# Designing a minibinder against S23 ribosomal protein

The target was the S23 ribosomal protein from the Parcubacteria group.

Target sequence: MAQSFRDLRIWQDAYSLLLKVYSLSKDFPRHESYILESQLKKAALSIVANIAESQGRYGYQDKIQFLIVARGSVEETRSHLSVALGLGYIEKKPFQLLDDSYQNVAKGINSLVSYIRRQKNQQ

Starting binder sequence: DEDLEQVFRALEAFARELSSPNYSRDEIRRLADDYIDSMKRDFAGDEVRAEVFIDLVRFIEDRVLASLD

Modelled complex:
Amino acid sequence: MAQSFRDLRIWQDAYSLLLKVYSLSKDFPRHESYILESQLKKAALSIVANIAESQGRYGYQDKIQFLIVARGSVEETRSHLSVALGLGYIEKKPFQLLDDSYQNVAKGINSLVSYIRRQKNQQ
Amino acid sequence: DEDLEQVFRALEAFARELSSPNYSRDEIRRLADDYIDSMKRDFAGDEVRAEVFIDLVRFIEDRVLASLD
């Protein structure tokens, strides 16, 4: 029960950011549609999908593995956003808001992994 | 708020069904299509949310299909 509420909140944060990434990427130059835009979207999708998939798994180790992948995808998303900033596709203030928010998602994933490890040890 | 929880539960259910053994490639594709069709009505008029949901279901589908190779 407590784990389910934690997963939902972290997932909701990641999903809300994914919507912002989709909206932001509309302003990327057309030639980026299959390069930076696609890579950014794929990384951000991976976060949301892997958190949901972790919830669908039975075993603690499987749950943790999906969350580890989600955590790595957060850093990949932040890297692509940094590239977009450096190329002038997004402004510094919108970038900083997204980057700070993704940092918080990563912290939430780490906390969730720690929670699941404690549950595993209590078995 | 309620929309977000509904999306989360749909993706969770889809992922849980795919953790069951013995789905064929065609069955996985059909399941993904069913989840997309079920949620499209809920997102009528919201193209961004619909696009995101479709892309999320396809992302999970593609990974599972790749794992069958």
């Amino acid at each position: 029960m407590a784990q389910s509420f934690r997963d939902l909140r972290i997932w909701q944060d990641a999903y809300s950011l994914l919507l912002k990434v989709y909206s932001l990427s509309k302003d990327f130059p057309r030639h980026e549609s299959y390069i930076l835009e696609s890579q950014l979207k794929k990384a951000a999708l991976s976060i949301v999908a892997n958190i949901a998939e972790s919830q669908g798994r039975y075993g603690y180790q499987d749950k943790i593995q999906f969350l580890i992948v989600a955590r790595g995808s957060v850093e990949e998303t932040r890297s692509h956003l940094s590239v977009a900033l450096g190329l002038g596709y997004i402004e510094k203030k919108p970038f900083q808001l997204l980057d700070d928010s993704y940092q918080n998602v990563a912290k939430g994933i780490n906390s969730l992994v720690s929670y699941i490890r404690r549950q595993k040890n209590q078995q | 708020d309620e929309d977000l929880e509904q999306v989360f539960r749909a993706l969770e259910a889809f992922a849980r069904e795919l953790s069951s053994p013995n789905y064929s490639r065609d069955e996985i594709r059909r399941l993904a299509d069913d989840y997309i069709d079920s949620m499209k009505r809920d997102f009528a008029g919201d193209e961004v949310r619909a696009e995101v949901f479709i892309d999320l279901v396809r992302f999970i589908e593609d990974r599972v299909l790749a794992s069958l190779d």

All structures and binding effects described here were predicted in silico, and none was measured.

## 1. Candidate V52W/L56Y

For the binder substitutions V52W/L56Y, predicted binding was far lower than for the starting design, which served as the first reference. In the binder's third helix, V52 had rested against target Y15, L18, L19 and Y22, and L56 against target Y15, L18, L45, V48 and A49. The candidate could not be placed reliably on the target. Two aromatic rings probably overfilled this hydrophobic patch, although neither was tested alone.

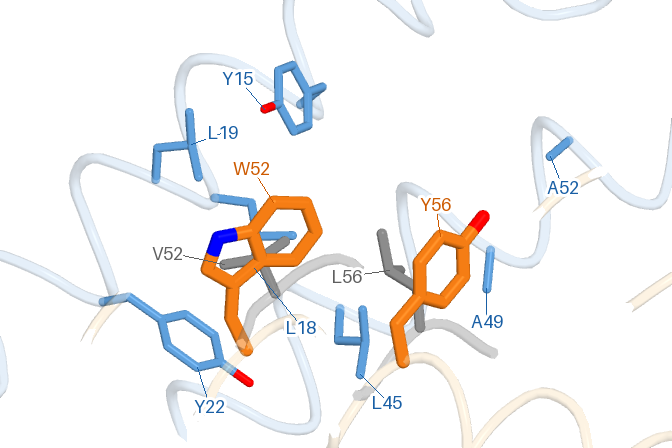
V52W/L56Y near target Y15, L18, L19, Y22 and L45, with old side chains in gray, new ones in orange and target residues in blue. The close-ups each come from a single predicted structure, whose polar contacts are dashed; some don't hold up in repeat predictions, and the text doesn't count them.

## 2. Candidate V48L

For the binder carrying V48L, association with the target was predicted to be favored over the reference. Binder V48, also in the third helix, had only grazed target L19, Y22 and K26, whereas leucine settled against L19 and Y22. Its extra reach likely closed a gap at the edge of the hydrophobic patch. This candidate became the reference.

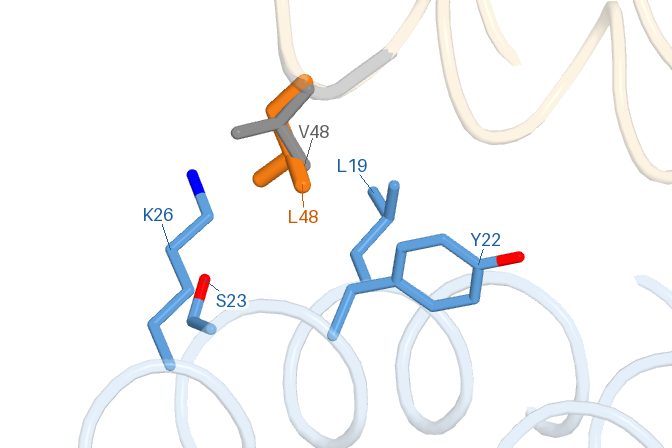
V48L beside target L19, Y22, S23 and K26.

## 3. Candidate R16K/L56K

R16K/L56K was expected to bind far more loosely than the reference, and no dependable pose emerged. Binder R16, in the first helix, had hydrogen-bonded to target Y58 and the backbone of target Q55, an arrangement that lysine might not reproduce. L56K put a charge where leucine had met a largely nonpolar surface. Burying that charge was a plausible cause, but the two effects could not be separated.

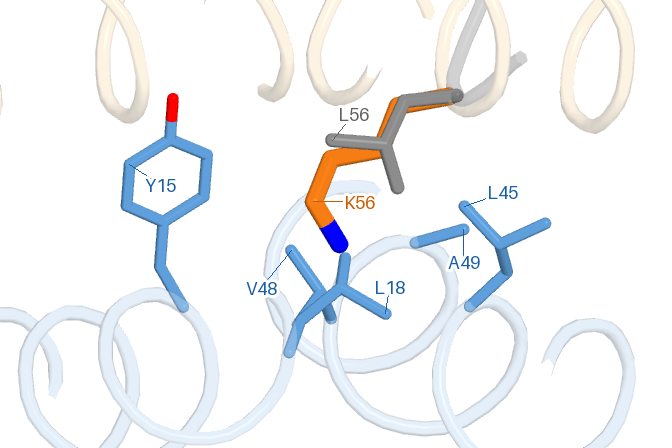
L56K, overlaid on the reference pose, with target Y15, L18, L45, V48 and A49.

## 4. Candidate E12A/A15S

Once E12A/A15S was introduced in the first helix, the design became a tighter binder in the prediction. Binder A12 kept the contact with target Q55 that glutamate had made. Binder A15 had simply touched target E53, but serine added hydrogen bonds to both E53 and target R57. Nearby, binder F8 gained target I51, binder L11 shifted from target W11 to A52, and binder R16 bonded to the backbone of target G56.

A small hydroxyl can both donate and accept hydrogen bonds, which suits an acid and a base lying together. Removing the glutamate may also have helped, so the credit belonged to the pair, and both were carried into the new reference.

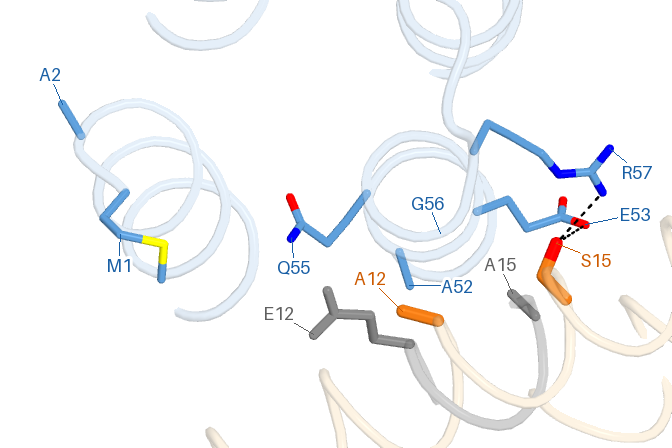
E12A/A15S with target A52, E53, Q55, G56 and R57.

## 5. Candidate L4A

The computed verdict on L4A was an equivalent binder, and the reference stayed. Near the start of the first helix, binder L4 had touched target Q12 and Y15, while alanine reached only Y15. Binder V7 picked up a contact with Y15 as binder L56 lost one. The leucine's bulk apparently contributed little here.

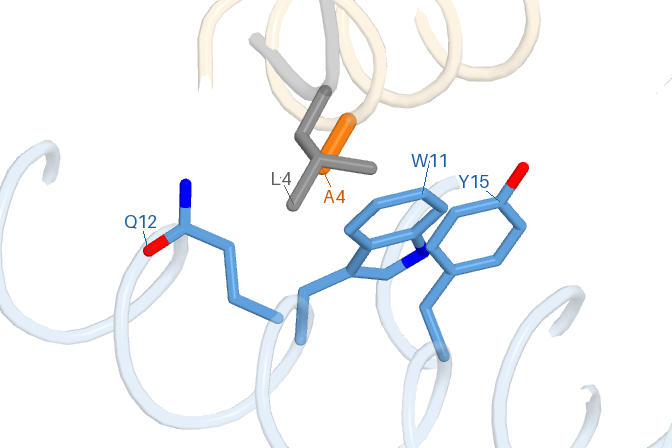
L4A near target W11, Q12 and Y15.

## 6. Candidate E5T/V52F/I60L

For E5T/V52F/I60L, predicted binding fell sharply, and the complex could not be modelled with confidence. Binder E5 had lain against target L8, binder V52 against target L18, L19 and Y22, and binder I60 against target A49 and E53. As in candidate 1, an aromatic ring at position 52 accompanied the loss of the pose. That suggested limited room there, although the other two substitutions could have contributed.

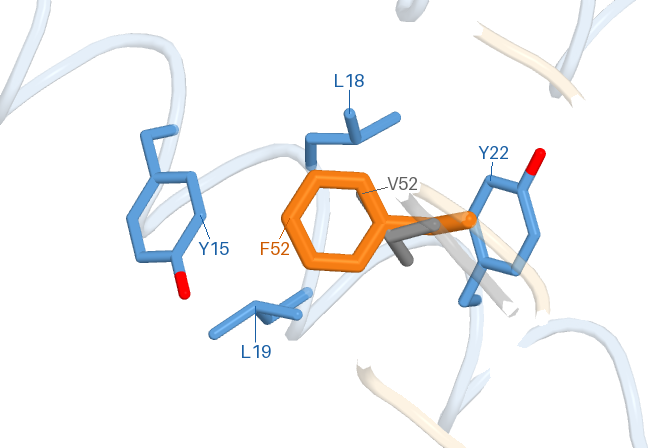
V52F among target Y15, L18, L19 and Y22.

## 7. Candidate L4A/D42R

With L4A/D42R, modelled association was on par with the reference, and neither substitution was kept. Binder A4 again retained target Y15 and lost Q12. Binder position 42, in the second helix, had no lasting contact with the target as either aspartate or arginine, which probably explained why reversing its charge mattered so little.

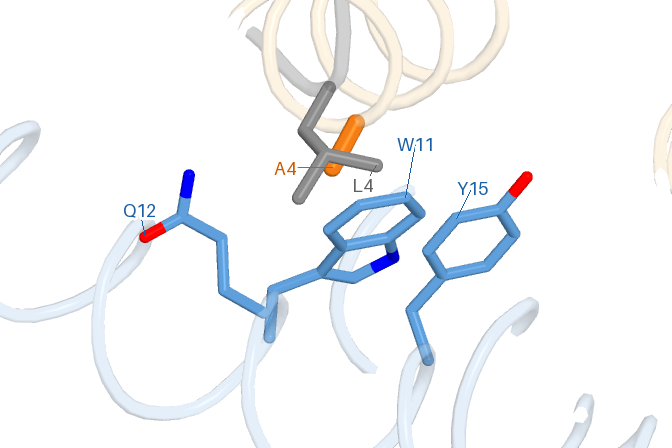
L4A with target W11, Q12 and Y15.

## 8. Candidate N22G

N22G was predicted to bind about as tightly as the reference and was set aside. This binder loop position made no persistent target contact before or after. A few contacts shifted elsewhere, but any flexibility added by glycine had no apparent net effect.

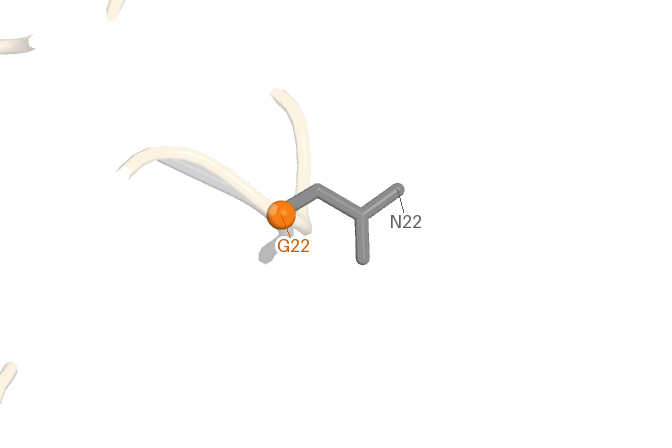
N22G, with no target residue close enough to be drawn.

## 9. Candidate R9Y

Introducing R9Y made the binder neither tighter nor weaker in the prediction, so the reference was unchanged. Binder R9, in the first helix, had not engaged the target consistently, while tyrosine leaned against target Q55. An added contact with a polar side chain at the rim seemed to be worth little.

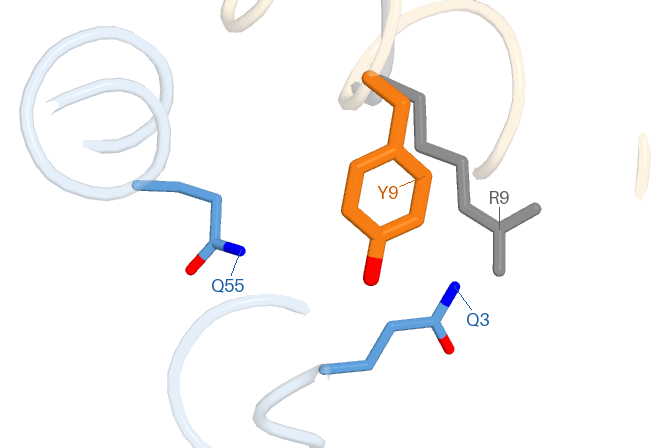
R9Y near target Q3 and Q55.

## 10. Candidate R49K

R49K was judged an equivalent binder in silico and was not adopted. At this third-helix position, arginine and lysine both lay against target L19. Each offers a hydrocarbon stem with a positive tip, and the stem was probably all that this contact required.

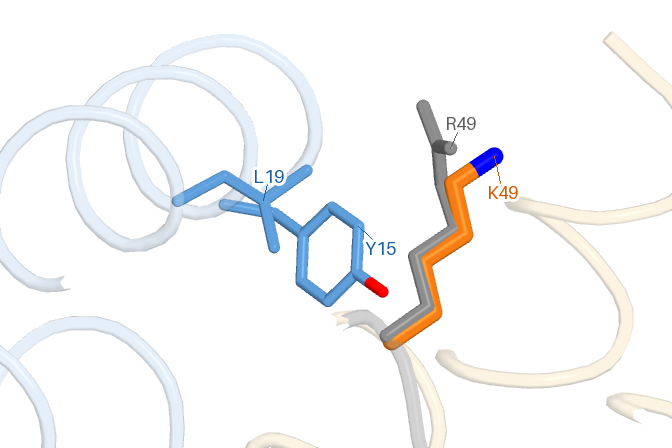
R49K beside target Y15 and L19.

## 11. Candidate F8Y

For F8Y, predicted binding held steady, and phenylalanine was retained. Binder F8 nestled among target D7, L8, W11, I51, A52 and Q55, and tyrosine kept all those neighbors. The shared ring presumably did the work, since the added hydroxyl found no hydrogen-bond partner on the target.

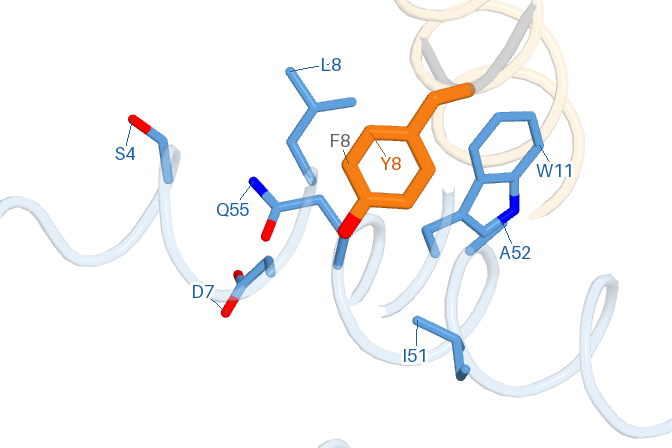
F8Y among target D7, L8, W11, I51, A52 and Q55.

## 12. Candidate L4Y

For the binder carrying L4Y, computed association matched the reference, which remained in place. Tyrosine kept the leucine's contacts with target Q12 and Y15, added target W11 and hydrogen-bonded to target S16, while binder F8 lost target I51. With alanine, leucine and tyrosine all faring alike, position 4 looked permissive.

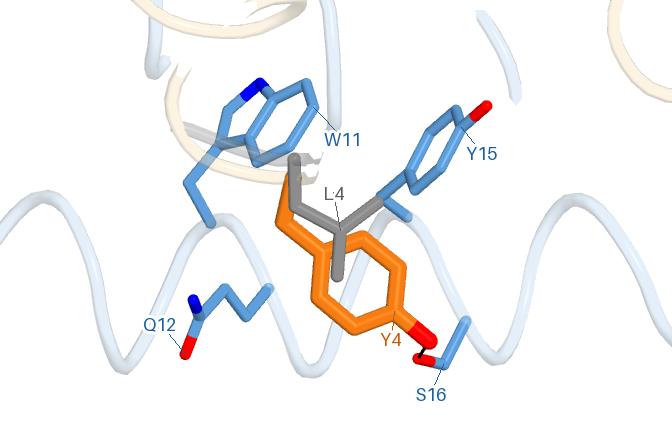
L4Y with target W11, Q12, Y15 and S16.

## 13. Candidate S15K/R63I

S15K/R63I was expected to bind much more loosely than the reference. Binder K15 formed a salt bridge with target E53, but gave up the serine's hydrogen bonds and brought a positive charge close to target R57. Binder R63, in the third helix, had bridged to E53 and touched target F66, whereas isoleucine only brushed target A49, N50 and E53.

Binder F8 also lost target I51 and A52, hinting that the longer lysine had displaced the first helix. Either substitution could have driven the decline.

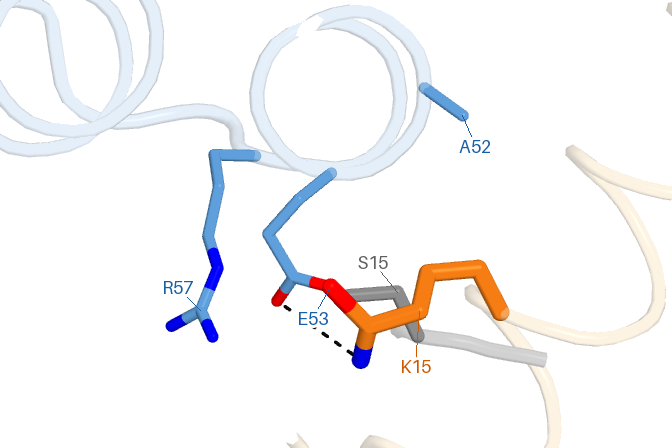
S15K beside target A52, E53 and R57.

## 14. Candidate A12V

Once A12V was introduced, modelled binding was neither stronger nor weaker, and alanine stayed. Binder V12 kept target Q55 and added target A52, while binder L11 moved from A52 back to target W11. The slightly larger side chain seemed to redistribute the packing without improving it.

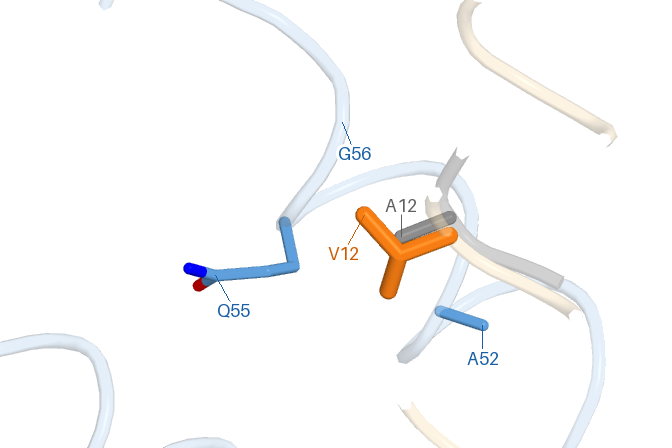
A12V near target A52, Q55 and G56.

## 15. Candidate E5R/I60R

The predicted verdict on E5R/I60R was an impaired binder. Binder position 5 touched target L8 with either charge. Binder R60 gained a salt bridge with target E53, but lost the isoleucine's contact with target A49 and sat near the like-charged target R57. Binder S15 also lost its hydrogen bond to R57. These changes pointed toward position 60, although E5R was not excluded.

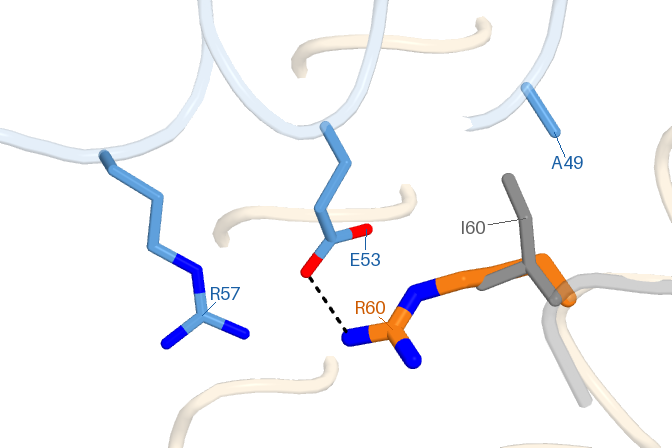
I60R with target A49, E53 and R57.

## 16. Candidate I60W

For I60W, predicted binding was lower than for the reference. Tryptophan kept target A49, reached target A52 and hydrogen-bonded to target E53. However, binder S15 lost its own bond to E53, and binder V7 and L11 lost their previous partners, target W11 and A52 respectively. Despite new contacts elsewhere, the large ring probably unsettled a fit that suited the compact isoleucine.

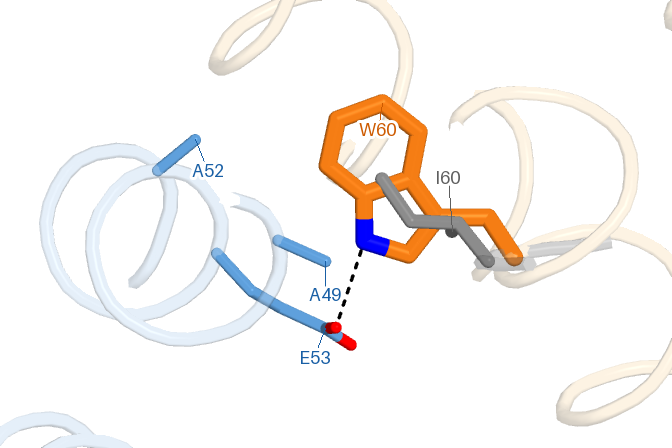
I60W beside target A49, A52 and E53.

## 17. Candidate L11Q/R63Y

With L11Q/R63Y, association was strongly disfavored in the prediction. Binder L11, in the first helix, had touched target A52, and glutamine kept that contact while hydrogen-bonding to target W11. Binder Y63 retained target F66 but lost the salt bridge to target E53, and binder S15 lost its bond to target R57. Placing an amide in nonpolar surroundings may have cost more than its hydrogen bond repaid, but the tyrosine could also have been responsible.

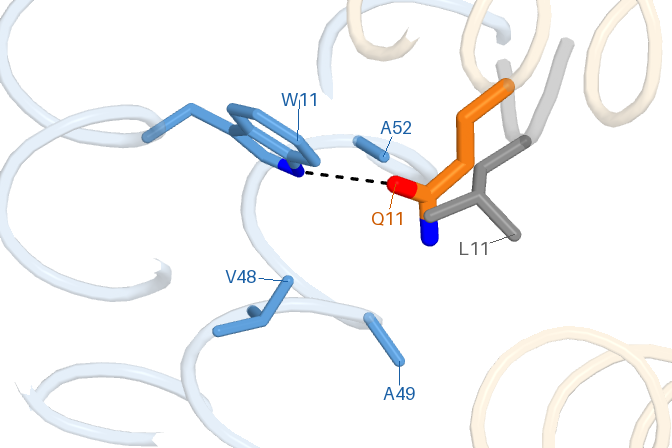
L11Q among target W11, V48, A49 and A52.

## 18. Candidate V7L/F53A/R63Q

V7L/F53A/R63Q was predicted to bind more tightly than the reference, and all three substitutions were kept. In the first helix, binder V7 had touched target W11, and leucine spanned both W11 and target Y15. Binder position 53, in the third helix, had no stable target contact in either form. Binder Q63 exchanged the arginine's contacts with target E53 and F66 for a hydrogen bond to target N50, and removed a positive charge near target R57.

Better aromatic coverage and less repulsion were both plausible explanations, though no substitution was isolated. The salt bridge at position 63 was evidently dispensable here, so its loss alone was unlikely to explain candidates 13 and 17.

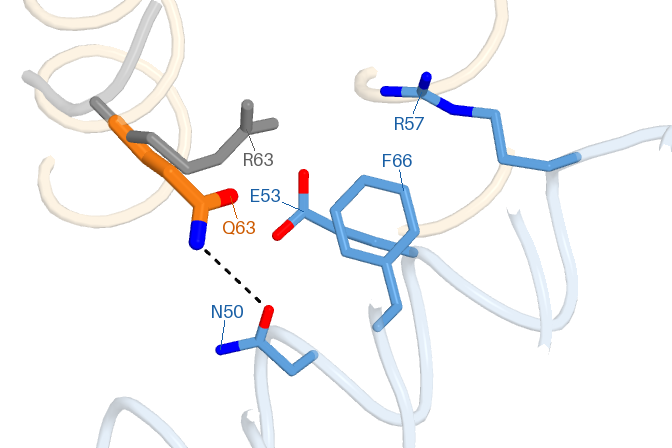
R63Q with target N50, E53, R57 and F66.

## The final design and what the target wants

Candidate 18 was the best design overall. It carried V7L/E12A/A15S/V48L/F53A/R63Q, had a confidently modelled interface, and was predicted to bind far better than the starting design.

Final binder sequence: DEDLEQLFRALAAFSRELSSPNYSRDEIRRLADDYIDSMKRDFAGDELRAEVAIDLVRFIEDQVLASLD

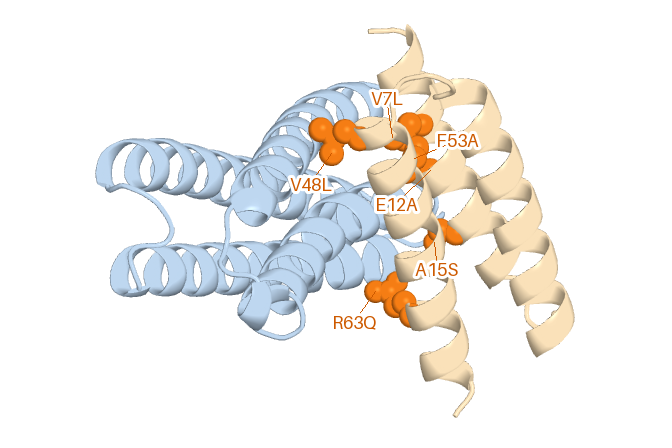
The whole final complex, with the target in pale blue, the binder in pale orange and the side chains that differ from the start as orange spheres.

The predictions favored aliphatic side chains of moderate size along the binder's third helix. Binder L48, V52 and L56 covered the hydrophobic patch formed by target L18, L19, Y22, L45 and V48, and binder I60 met target A49. V48L was the only substitution shown to improve predicted binding on its own. Binder D55, hydrogen-bonded to target Y22, and binder F59, against target K42, S46 and A49, completed this face but were never varied.

On the first helix, the favored design had an aromatic ring at position 8, leucines at 7 and 11 near target W11, Y15 and A52, and a small side chain at 12. Around target N50, E53 and R57, the predictions favored neutral hydrogen-bonding groups, namely serine at binder position 15 and glutamine at 63, while binder R16 bonded to the backbone of target G56. Binder positions 4, 9, 22, 42 and 49 tolerated the changes tried.

The predictions argued against tryptophan at binder position 60. Less certainly, because these came in combinations, they argued against aromatic rings at 52, a ring or charge at 56, a polar residue at 11, and a positive charge at 15 or 60, where pairing with target E53 also meant approaching target R57.